# A minibinder against a transposase helix-turn-helix protein

The surface we are covering lies toward the C-terminal end of a transposase IS30-like HTH domain-containing protein from Methylobacteriaceae. It is mostly helical, with aromatic rings at one end, charged and polar side chains in the middle, and leucines toward the other end.

Target sequence: MARPVPEDDEIMRLVRAGLTYVEIGLRLQISHKTVGRIARSHGYDASKRIRLQAQKRKALRAKQRAKAAFDKAKAEAERKRRLGERDPLRRIPAVPAWAAKAGLTQDYRDFARQFDEDHAARECRKLTAQRRQLEALDARLGRAA

Starting binder: MARRKMTRKEADRMFRIVDEGFKLVAKVRKGEFARVRRVLKSKLRELRRFPSRGYTSYGIRQIKRLIRLVS

This is the structural model for those sequences.
Amino acid sequence: MARPVPEDDEIMRLVRAGLTYVEIGLRLQISHKTVGRIARSHGYDASKRIRLQAQKRKALRAKQRAKAAFDKAKAEAERKRRLGERDPLRRIPAVPAWAAKAGLTQDYRDFARQFDEDHAARECRKLTAQRRQLEALDARLGRAA
Amino acid sequence: MARRKMTRKEADRMFRIVDEGFKLVAKVRKGEFARVRRVLKSKLRELRRFPSRGYTSYGIRQIKRLIRLVS
Repeated sequence: MARPVPEDDEIMRLVRAGLTYVEIGLRLQISHKTVGRIARSHGYDASKRIRLQAQKRKALRAKQRAKAAFDKAKAEAERKRRLGERDPLRRIPAVPAWAAKAGLTQDYRDFARQFDEDHAARECRKLTAQRRQLEALDARLGRAA
Repeated sequence: MARRKMTRKEADRMFRIVDEGFKLVAKVRKGEFARVRRVLKSKLRELRRFPSRGYTSYGIRQIKRLIRLVS
């Protein structure tokens, strides 16, 4: 039983419709190399369209990977949060005396809870400089008001 | 309403917003109060969109204080 051989016109209609050589080959049950040979014999250069479609597929896969990574990170953060909520021995970070004296007790705790105590110490030292800056601005602008 | 933890990039951005507010007010002149106030209110709205209320409360307080200085 002989299989019908696809006509060049049918192949060329599908090429011009924007299907890739692989898609055409699968549809017509012939090698995609045969599709490419026939398209080239009719003067068709699909390399720009193939390149564009490859870029679109790559971008879609990259977007899907980014979403999967984001969803995985979100689930991991949620699981860690639930575990922290169940631990009755979890304690409030100890606040250094210099931070408490500067009136930064709650800010230090919030910063340390979010990251670590080294981070909290660094940022709280910056806040003492900002306090002086705010006081200087208040004095300068308050007289002008 | 529950909020997620901040990333380091978000924390850095929060501190940059506050620093920009201080620099803006440091250069302000009386004829500029309304313009500077509008910019500071925009920064305040941006700060309120951050995910951690506790961590961001510092920045919100500081921008509110700067707004009062130019009101």

All the structures and binding effects here come from calculation, and none from experiment.

The binder has 71 residues, so every residue we meet numbered above 100 is the target's. Its first helix runs from the target's Phe115 to Arg140, while its third lies alongside, reaching from Phe111 to Asp138. Each variant is built on the best design so far and compared with it.

## The Phe115 patch and the binder's third helix

We begin with Arg8 to Leu, in the first helix, which gives a predicted gain. Arginine packs on Phe115 and forms a salt bridge with Asp116, but sits near the positive Arg122. Leucine keeps the packing and gives up both charge interactions, perhaps a useful trade in this setting. We keep it.

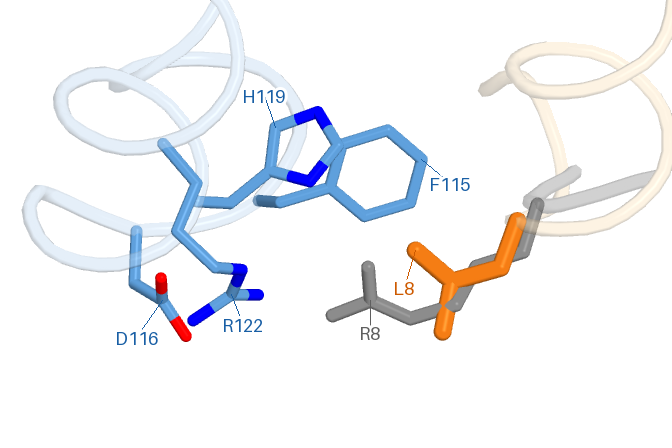
Arg8 to Leu near Phe115, Asp116, His119 and Arg122, with the old side chain gray, the new one orange and target residues blue. Here and below, any dashes link polar atoms that lie close in one sampled model; the text counts only contacts that most of the models share.

Lys30 to Phe with Leu66 to Phe is predicted to weaken binding sharply, leaving no reliable bound arrangement. Lys30, in a loop, has no lasting target contact, and Leu66, in the third helix, only grazes Leu134 and Leu137. A ring might crowd that spot, but we cannot separate the two substitutions.

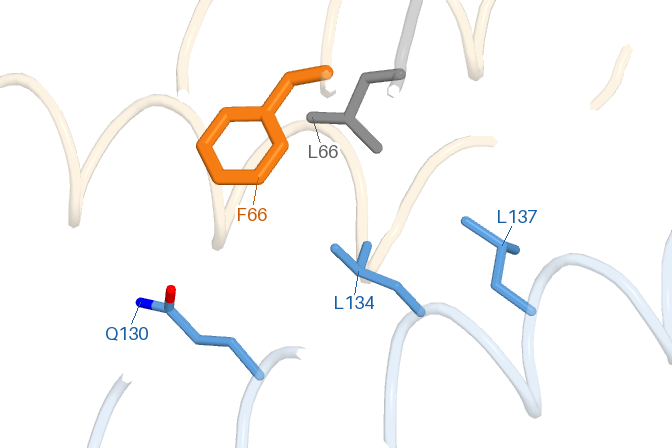
Leu66 to Phe, with Gln130, Leu134 and Leu137.

Lys5 to Glu with Tyr58 to Leu brings a large predicted loss, and the binder cannot be placed with confidence. Lys5, in the opening loop, rests against Gln114. Tyr58, in the third helix, packs against Asp107, Leu127 and Gln130 and hydrogen-bonds to the last. Leucine lacks its reach and hydroxyl, though the charge reversal could also contribute.

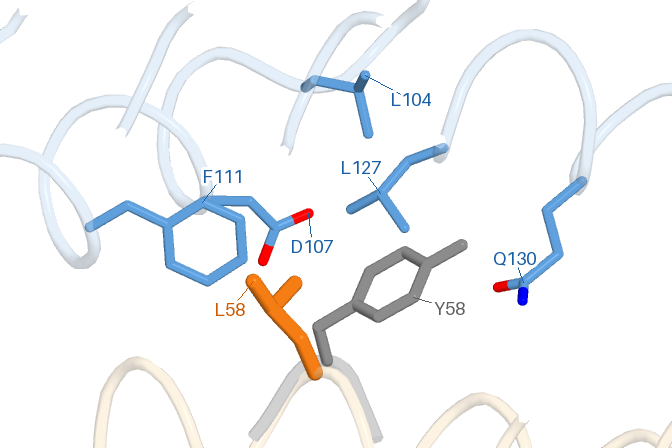
Tyr58 to Leu, laid onto the earlier design's pose, with Asp107, Phe111, Leu127 and Gln130.

Combining Ser52 to Gly, Tyr58 to Asn and Leu66 to Arg also weakens predicted binding greatly, with no trustworthy complex. The variant removes the loop serine that hydrogen-bonds to Gln114, takes away the tyrosine ring and puts a charge near target leucines. Any of these could matter.

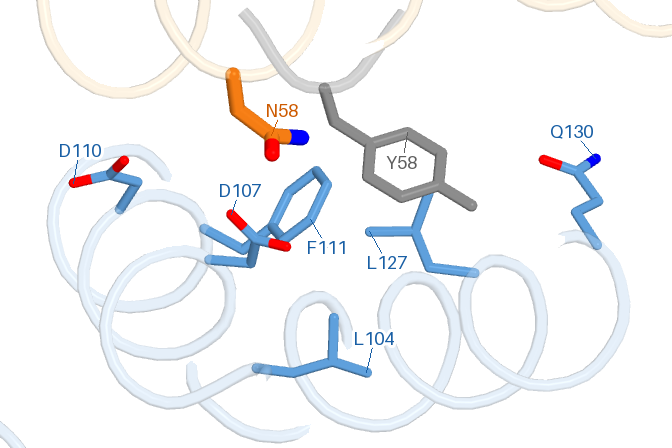
Tyr58 to Asn, with Asp107, Phe111, Leu127 and Gln130.

Leu69 to Ile leaves predicted binding about the same. Near the end of the third helix, both side chains pack against Leu137 and Asp138, and isoleucine also reaches Leu141. That brings no clear advantage, so leucine stays.

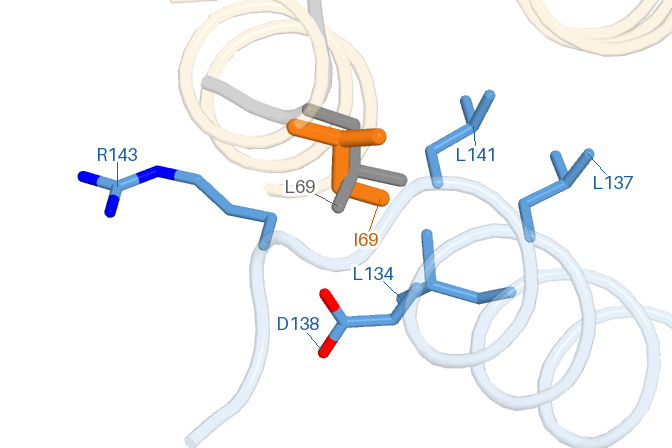
Leu69 to Ile, with Leu137, Asp138 and Leu141.

Phe22 to Leu, Tyr58 to Val and Gln62 to Lys together give a predicted loss. Leu22, in the first helix, keeps Gln130, Gln133 and Leu134 but lets go of Leu137, while Val58 loses the tyrosine's contacts. Lys62, in the third helix, retains the hydrogen bond to Gln130 and adds one to the Leu127 backbone. The binder shifts, however, pulling Phe15 off Phe111 and Glu123. Shrinking two aromatic residues may unseat it.

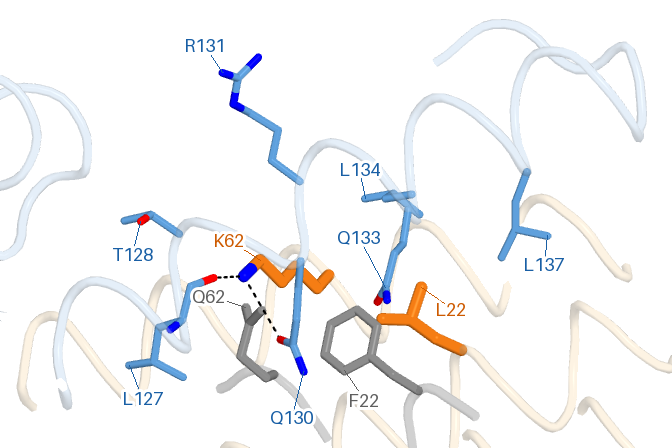
Phe22 to Leu and Gln62 to Lys, with Leu127, Gln130, Gln133, Leu134 and Leu137.

On its own, Ser52 to Gly produces a large predicted loss and an uncertain placement, enough to account for the earlier triple variant containing it. Glycine cannot make serine's side-chain hydrogen bond to Gln114, and may also loosen the loop leading into the third helix.

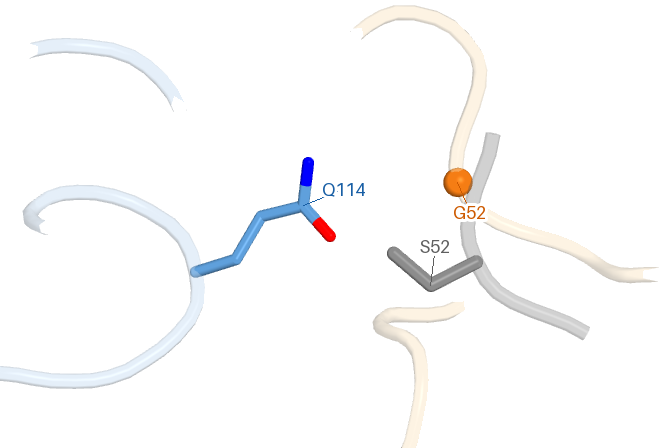
Ser52 to Gly beside Gln114.

## Around Glu123 and Gln130

Phe15 to Trp with Phe33 to Arg is predicted to strengthen binding. In the first helix, Phe15 packs against Phe111, Glu123 and Leu127. Tryptophan leaves Phe111, spreads across Glu123, Lys126, Leu127 and Gln130, and hydrogen-bonds to Glu123, as its ring NH allows. In the second helix, Arg33 turns a glancing contact with Leu141 into a hydrogen bond to its backbone.

The binder's Tyr55 and Tyr58 also gain hydrogen bonds, to Glu123 and Asp107 respectively. Ser52 loses its bond to Gln114, so that bond alone may not explain the glycine result. Both substitutions go forward, with the credit undivided.

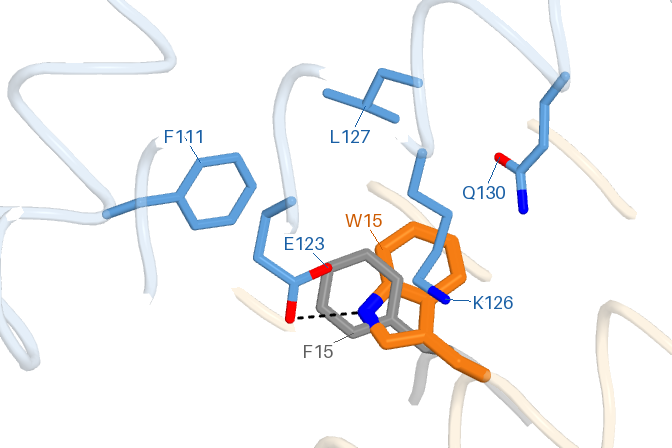
Phe15 to Trp, with Phe111, Glu123, Lys126, Leu127 and Gln130.

With Leu8 to Arg and Trp15 to Tyr, we get a large predicted loss. Arg8 recovers its salt bridge and its uneasy proximity to Arg122. Tyr15 packs only against Lys126, and the hydrogen bonds from positions 15 and 55 to Glu123, Tyr58 to Asp107 and Gln62 to Gln130 disappear. The central polar network seems to come apart.

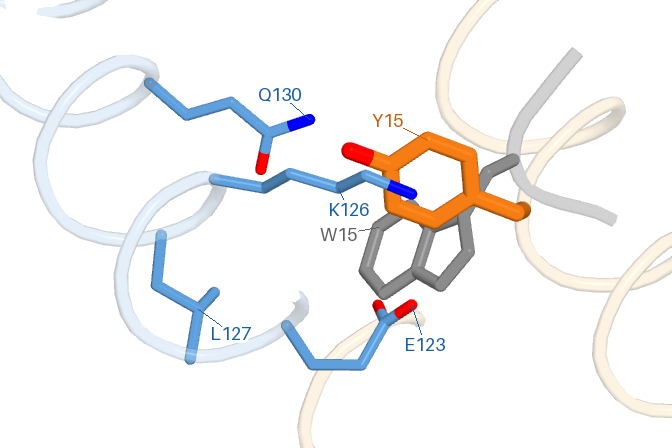
Trp15 to Tyr, with Glu123, Lys126, Leu127 and Gln130.

Phe22 to Asn, Val25 to Ser and Gln62 to Met are together predicted to weaken binding severely, and no convincing complex emerges. Two hydrophobic first-helix residues facing Leu134 and Leu137 become polar, while methionine cannot reproduce glutamine's hydrogen bonding with Gln130. Both mismatches are plausible causes.

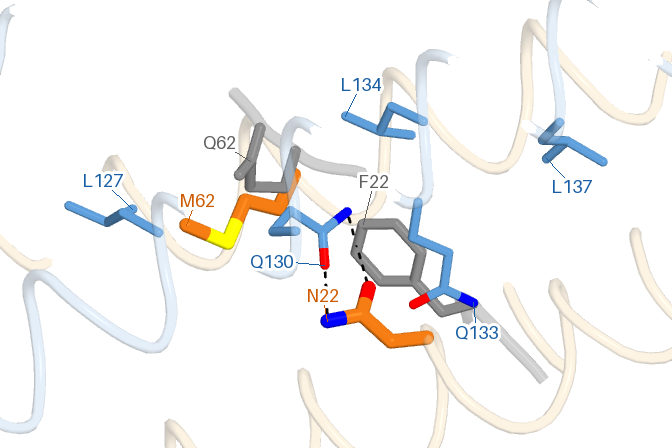
Phe22 to Asn and Gln62 to Met, with Gln130, Gln133, Leu134 and Leu137.

Gln62 to Asn gives a predicted loss. The shorter amide still hydrogen-bonds to Gln130 but no longer packs against it, and a new salt bridge from the binder's Asp19 to Lys126 does not compensate. Length appears to matter here.

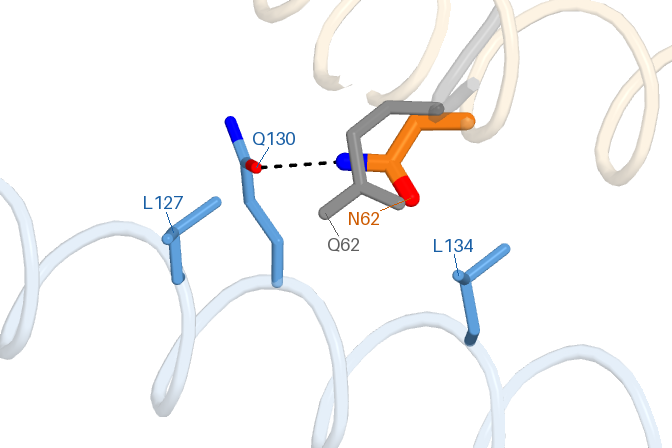
Gln62 to Asn, with Leu127, Gln130 and Leu134.

Now take Leu8 to Arg alone: predicted binding is essentially unchanged. Arginine keeps Phe115 and trades packing on His119 for the Asp116 salt bridge, again near Arg122. Leucine stays, although its earlier advantage evidently depends on context. This also points to Tyr15 as the source of the loss when the two were paired.

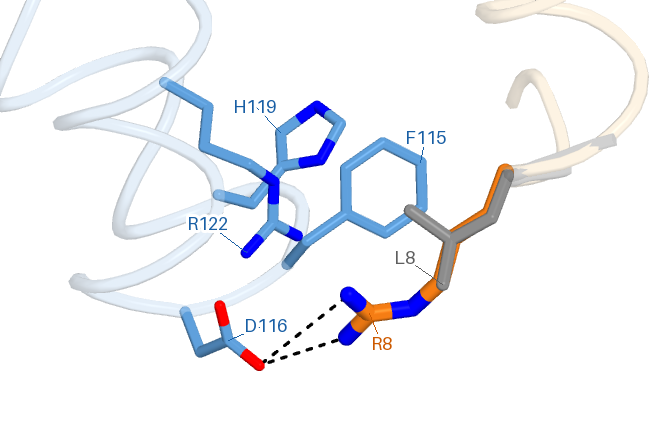
Leu8 to Arg, with Phe115, Asp116, His119 and Arg122.

## The Leu134 to Leu141 stretch

Ala26 to Gly, Val28 to Ala and Leu66 to Ile add up to a predicted loss. At the end of the first helix, position 26 loses its backbone hydrogen bond to Arg140. In the following loop, Ala28 no longer holds Leu141, and over in the third helix Ile66 merely brushes Leu134, where leucine packs. Phe22 regains Leu137, but the overall fit seems looser.

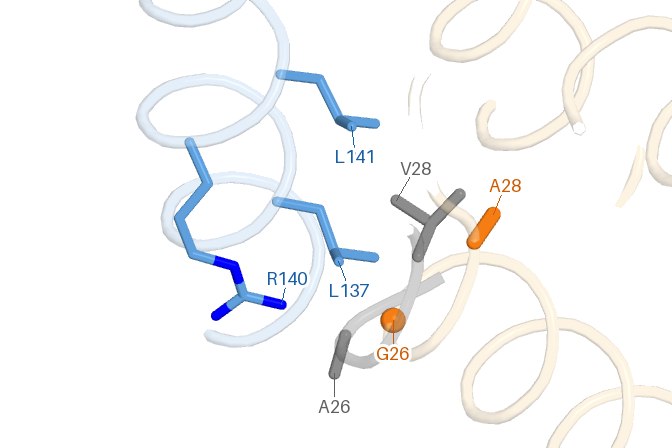
Ala26 to Gly and Val28 to Ala, with Leu137, Arg140 and Leu141.

Leu69 to Lys is predicted to weaken binding. Lysine forms a salt bridge with Asp138 and touches Leu134, but abandons Leu137. Meanwhile Leu66 loses Leu134 and Trp15 loses Gln130. An exposed charge pair is probably poor compensation for that packing.

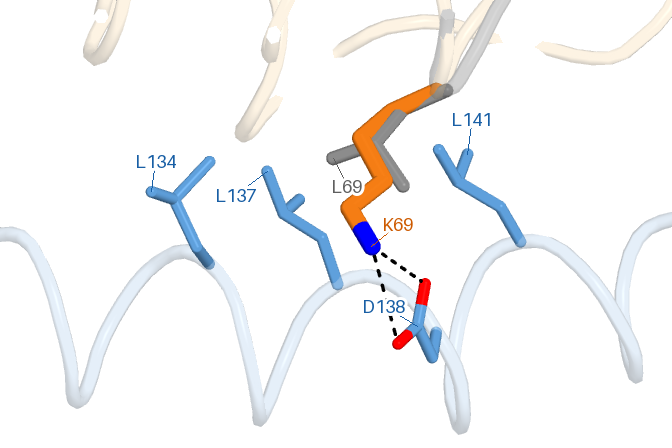
Leu69 to Lys, with Leu134, Leu137, Asp138 and Leu141.

For Val18 to Leu, Ala26 to Gln and Leu69 to Val, the predicted loss is large, and the binding geometry is unresolved. Two first-helix side chains grow, one near Gln130 and one beside Arg140, while the one facing Leu137 and Asp138 shrinks. Crowding or lost packing could be responsible; the contacts cannot tell us which.

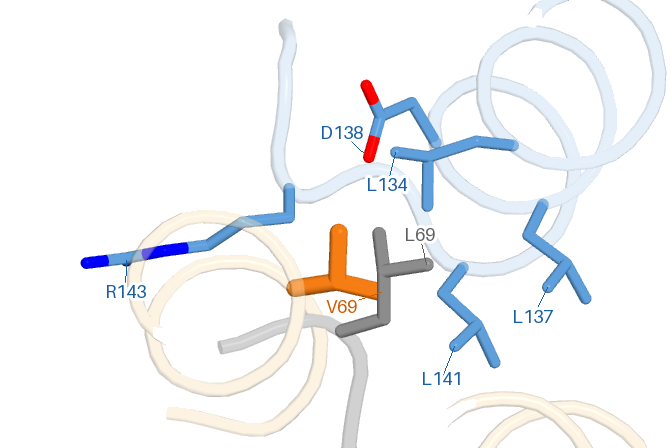
Leu69 to Val, with Leu134, Leu137, Asp138 and Leu141.

## Along the binder's helices

Trp15 to Lys yields a predicted loss. Lysine makes a salt bridge with Glu123, but approaches the like-charged Lys126 and gives up Leu127 and Gln130. The bonds from Tyr55 to Glu123 and Tyr58 to Asp107 vanish too. This single substitution suggests that tryptophan's broad ring helps organize the center.

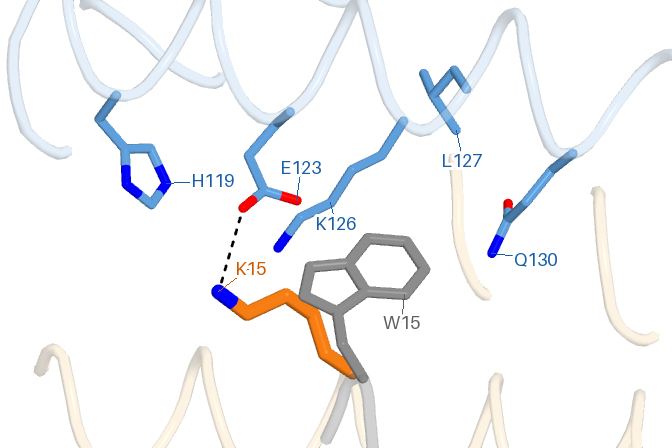
Trp15 to Lys, with Glu123, Lys126, Leu127 and Gln130.

Leu8 to Arg, Arg13 to Glu and Leu69 to Ile together give a predicted gain. Arg8 again pairs with Asp116 and Ile69 adds Leu141, although Val25 loses its backbone bond to Arg140. Yet neither substitution helped when tried alone, and position 13, in the first helix, has no persistent target contact before or after. Glutamate might ease repulsion within this very positive binder, but the contacts do not explain the gain. All three go forward.

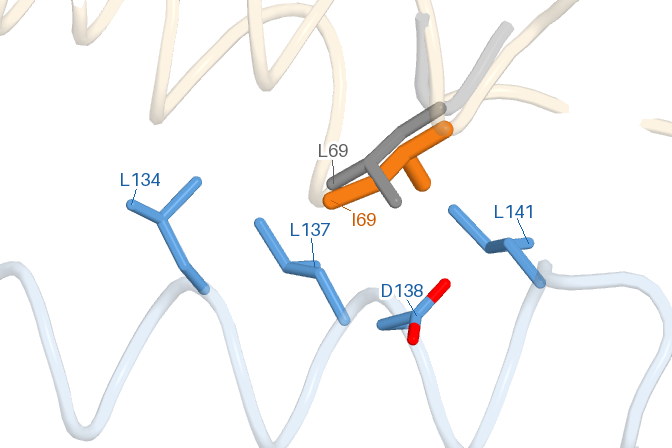
Leu69 to Ile, with Leu134, Leu137, Asp138 and Leu141.

Arg49 to Lys, Gly54 to Lys and Thr56 to Leu make no appreciable difference to predicted binding. Position 49 in the second helix and position 56 in the third remain off the interface. Lys54 adds a salt bridge to Asp110 where glycine made no contact, without net benefit, so none is kept.

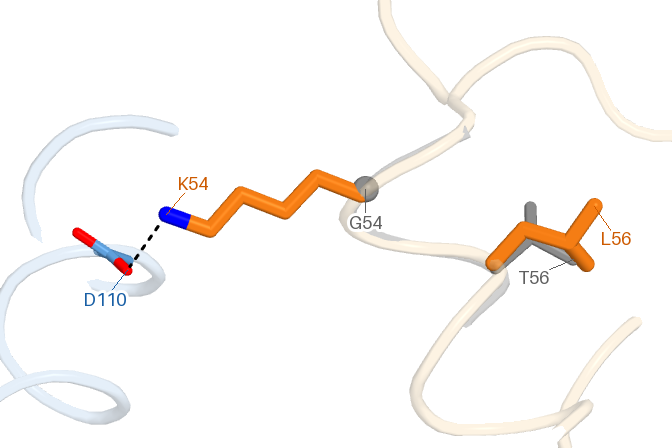
Gly54 to Lys and Thr56 to Leu, with Asp110.

Trp15 to Phe, Arg33 to Phe and Arg68 to Tyr are predicted to weaken binding substantially. Phe15 packs against Phe111 and Glu123 but cannot donate a hydrogen bond, and Phe33 trades the bond to Leu141's backbone for packing. Tyr55 loses its bond to Glu123 and Tyr58 loses Asp107. Position 68, in the third helix, stays off the target, so undoing the earlier pair is the likelier cause.

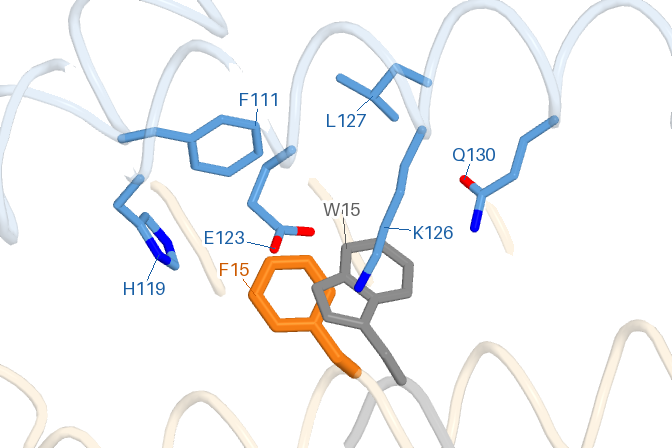
Trp15 to Phe, with Phe111, Glu123, Lys126, Leu127 and Gln130.

## What this target wants

The best design overall carries Arg13 to Glu, Phe15 to Trp, Phe33 to Arg and Leu69 to Ile, with position 8 back to arginine. Its interface is confidently modelled, and it shows a large predicted gain over the start.

Final binder: MARRKMTRKEADEMWRIVDEGFKLVAKVRKGERARVRRVLKSKLRELRRFPSRGYTSYGIRQIKRLIRIVS

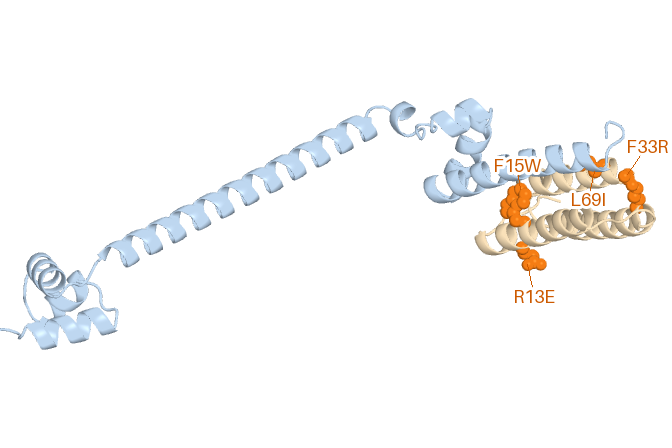
The final complex, with the target pale blue, the binder pale orange and side chains that differ from the start as orange spheres.

At the center, the predictions favor aromatic side chains that both pack and hydrogen-bond: Trp15 across Glu123 to Gln130, Tyr55 between Phe111, Phe115 and Glu123, and Tyr58 against Asp107 and Leu127. Tryptophan has the most direct support, since Tyr55 is never varied and Tyr58 changes only in combinations. Position 62 prefers glutamine's full reach to Gln130.

From Leu134 to Leu141, they favor hydrophobic cover from Phe22, Val25, Val28, Leu66 and leucine or isoleucine at 69, with Ala26 and Arg33 adding hydrogen bonds at the edge. Opposite Phe115, either leucine or arginine can serve at position 8.

They argue against glycine at 52, a shorter amide at 62 and smaller replacements for Trp15. Above all, they discourage trading packing for a salt bridge, as lysine does at 15 and 69.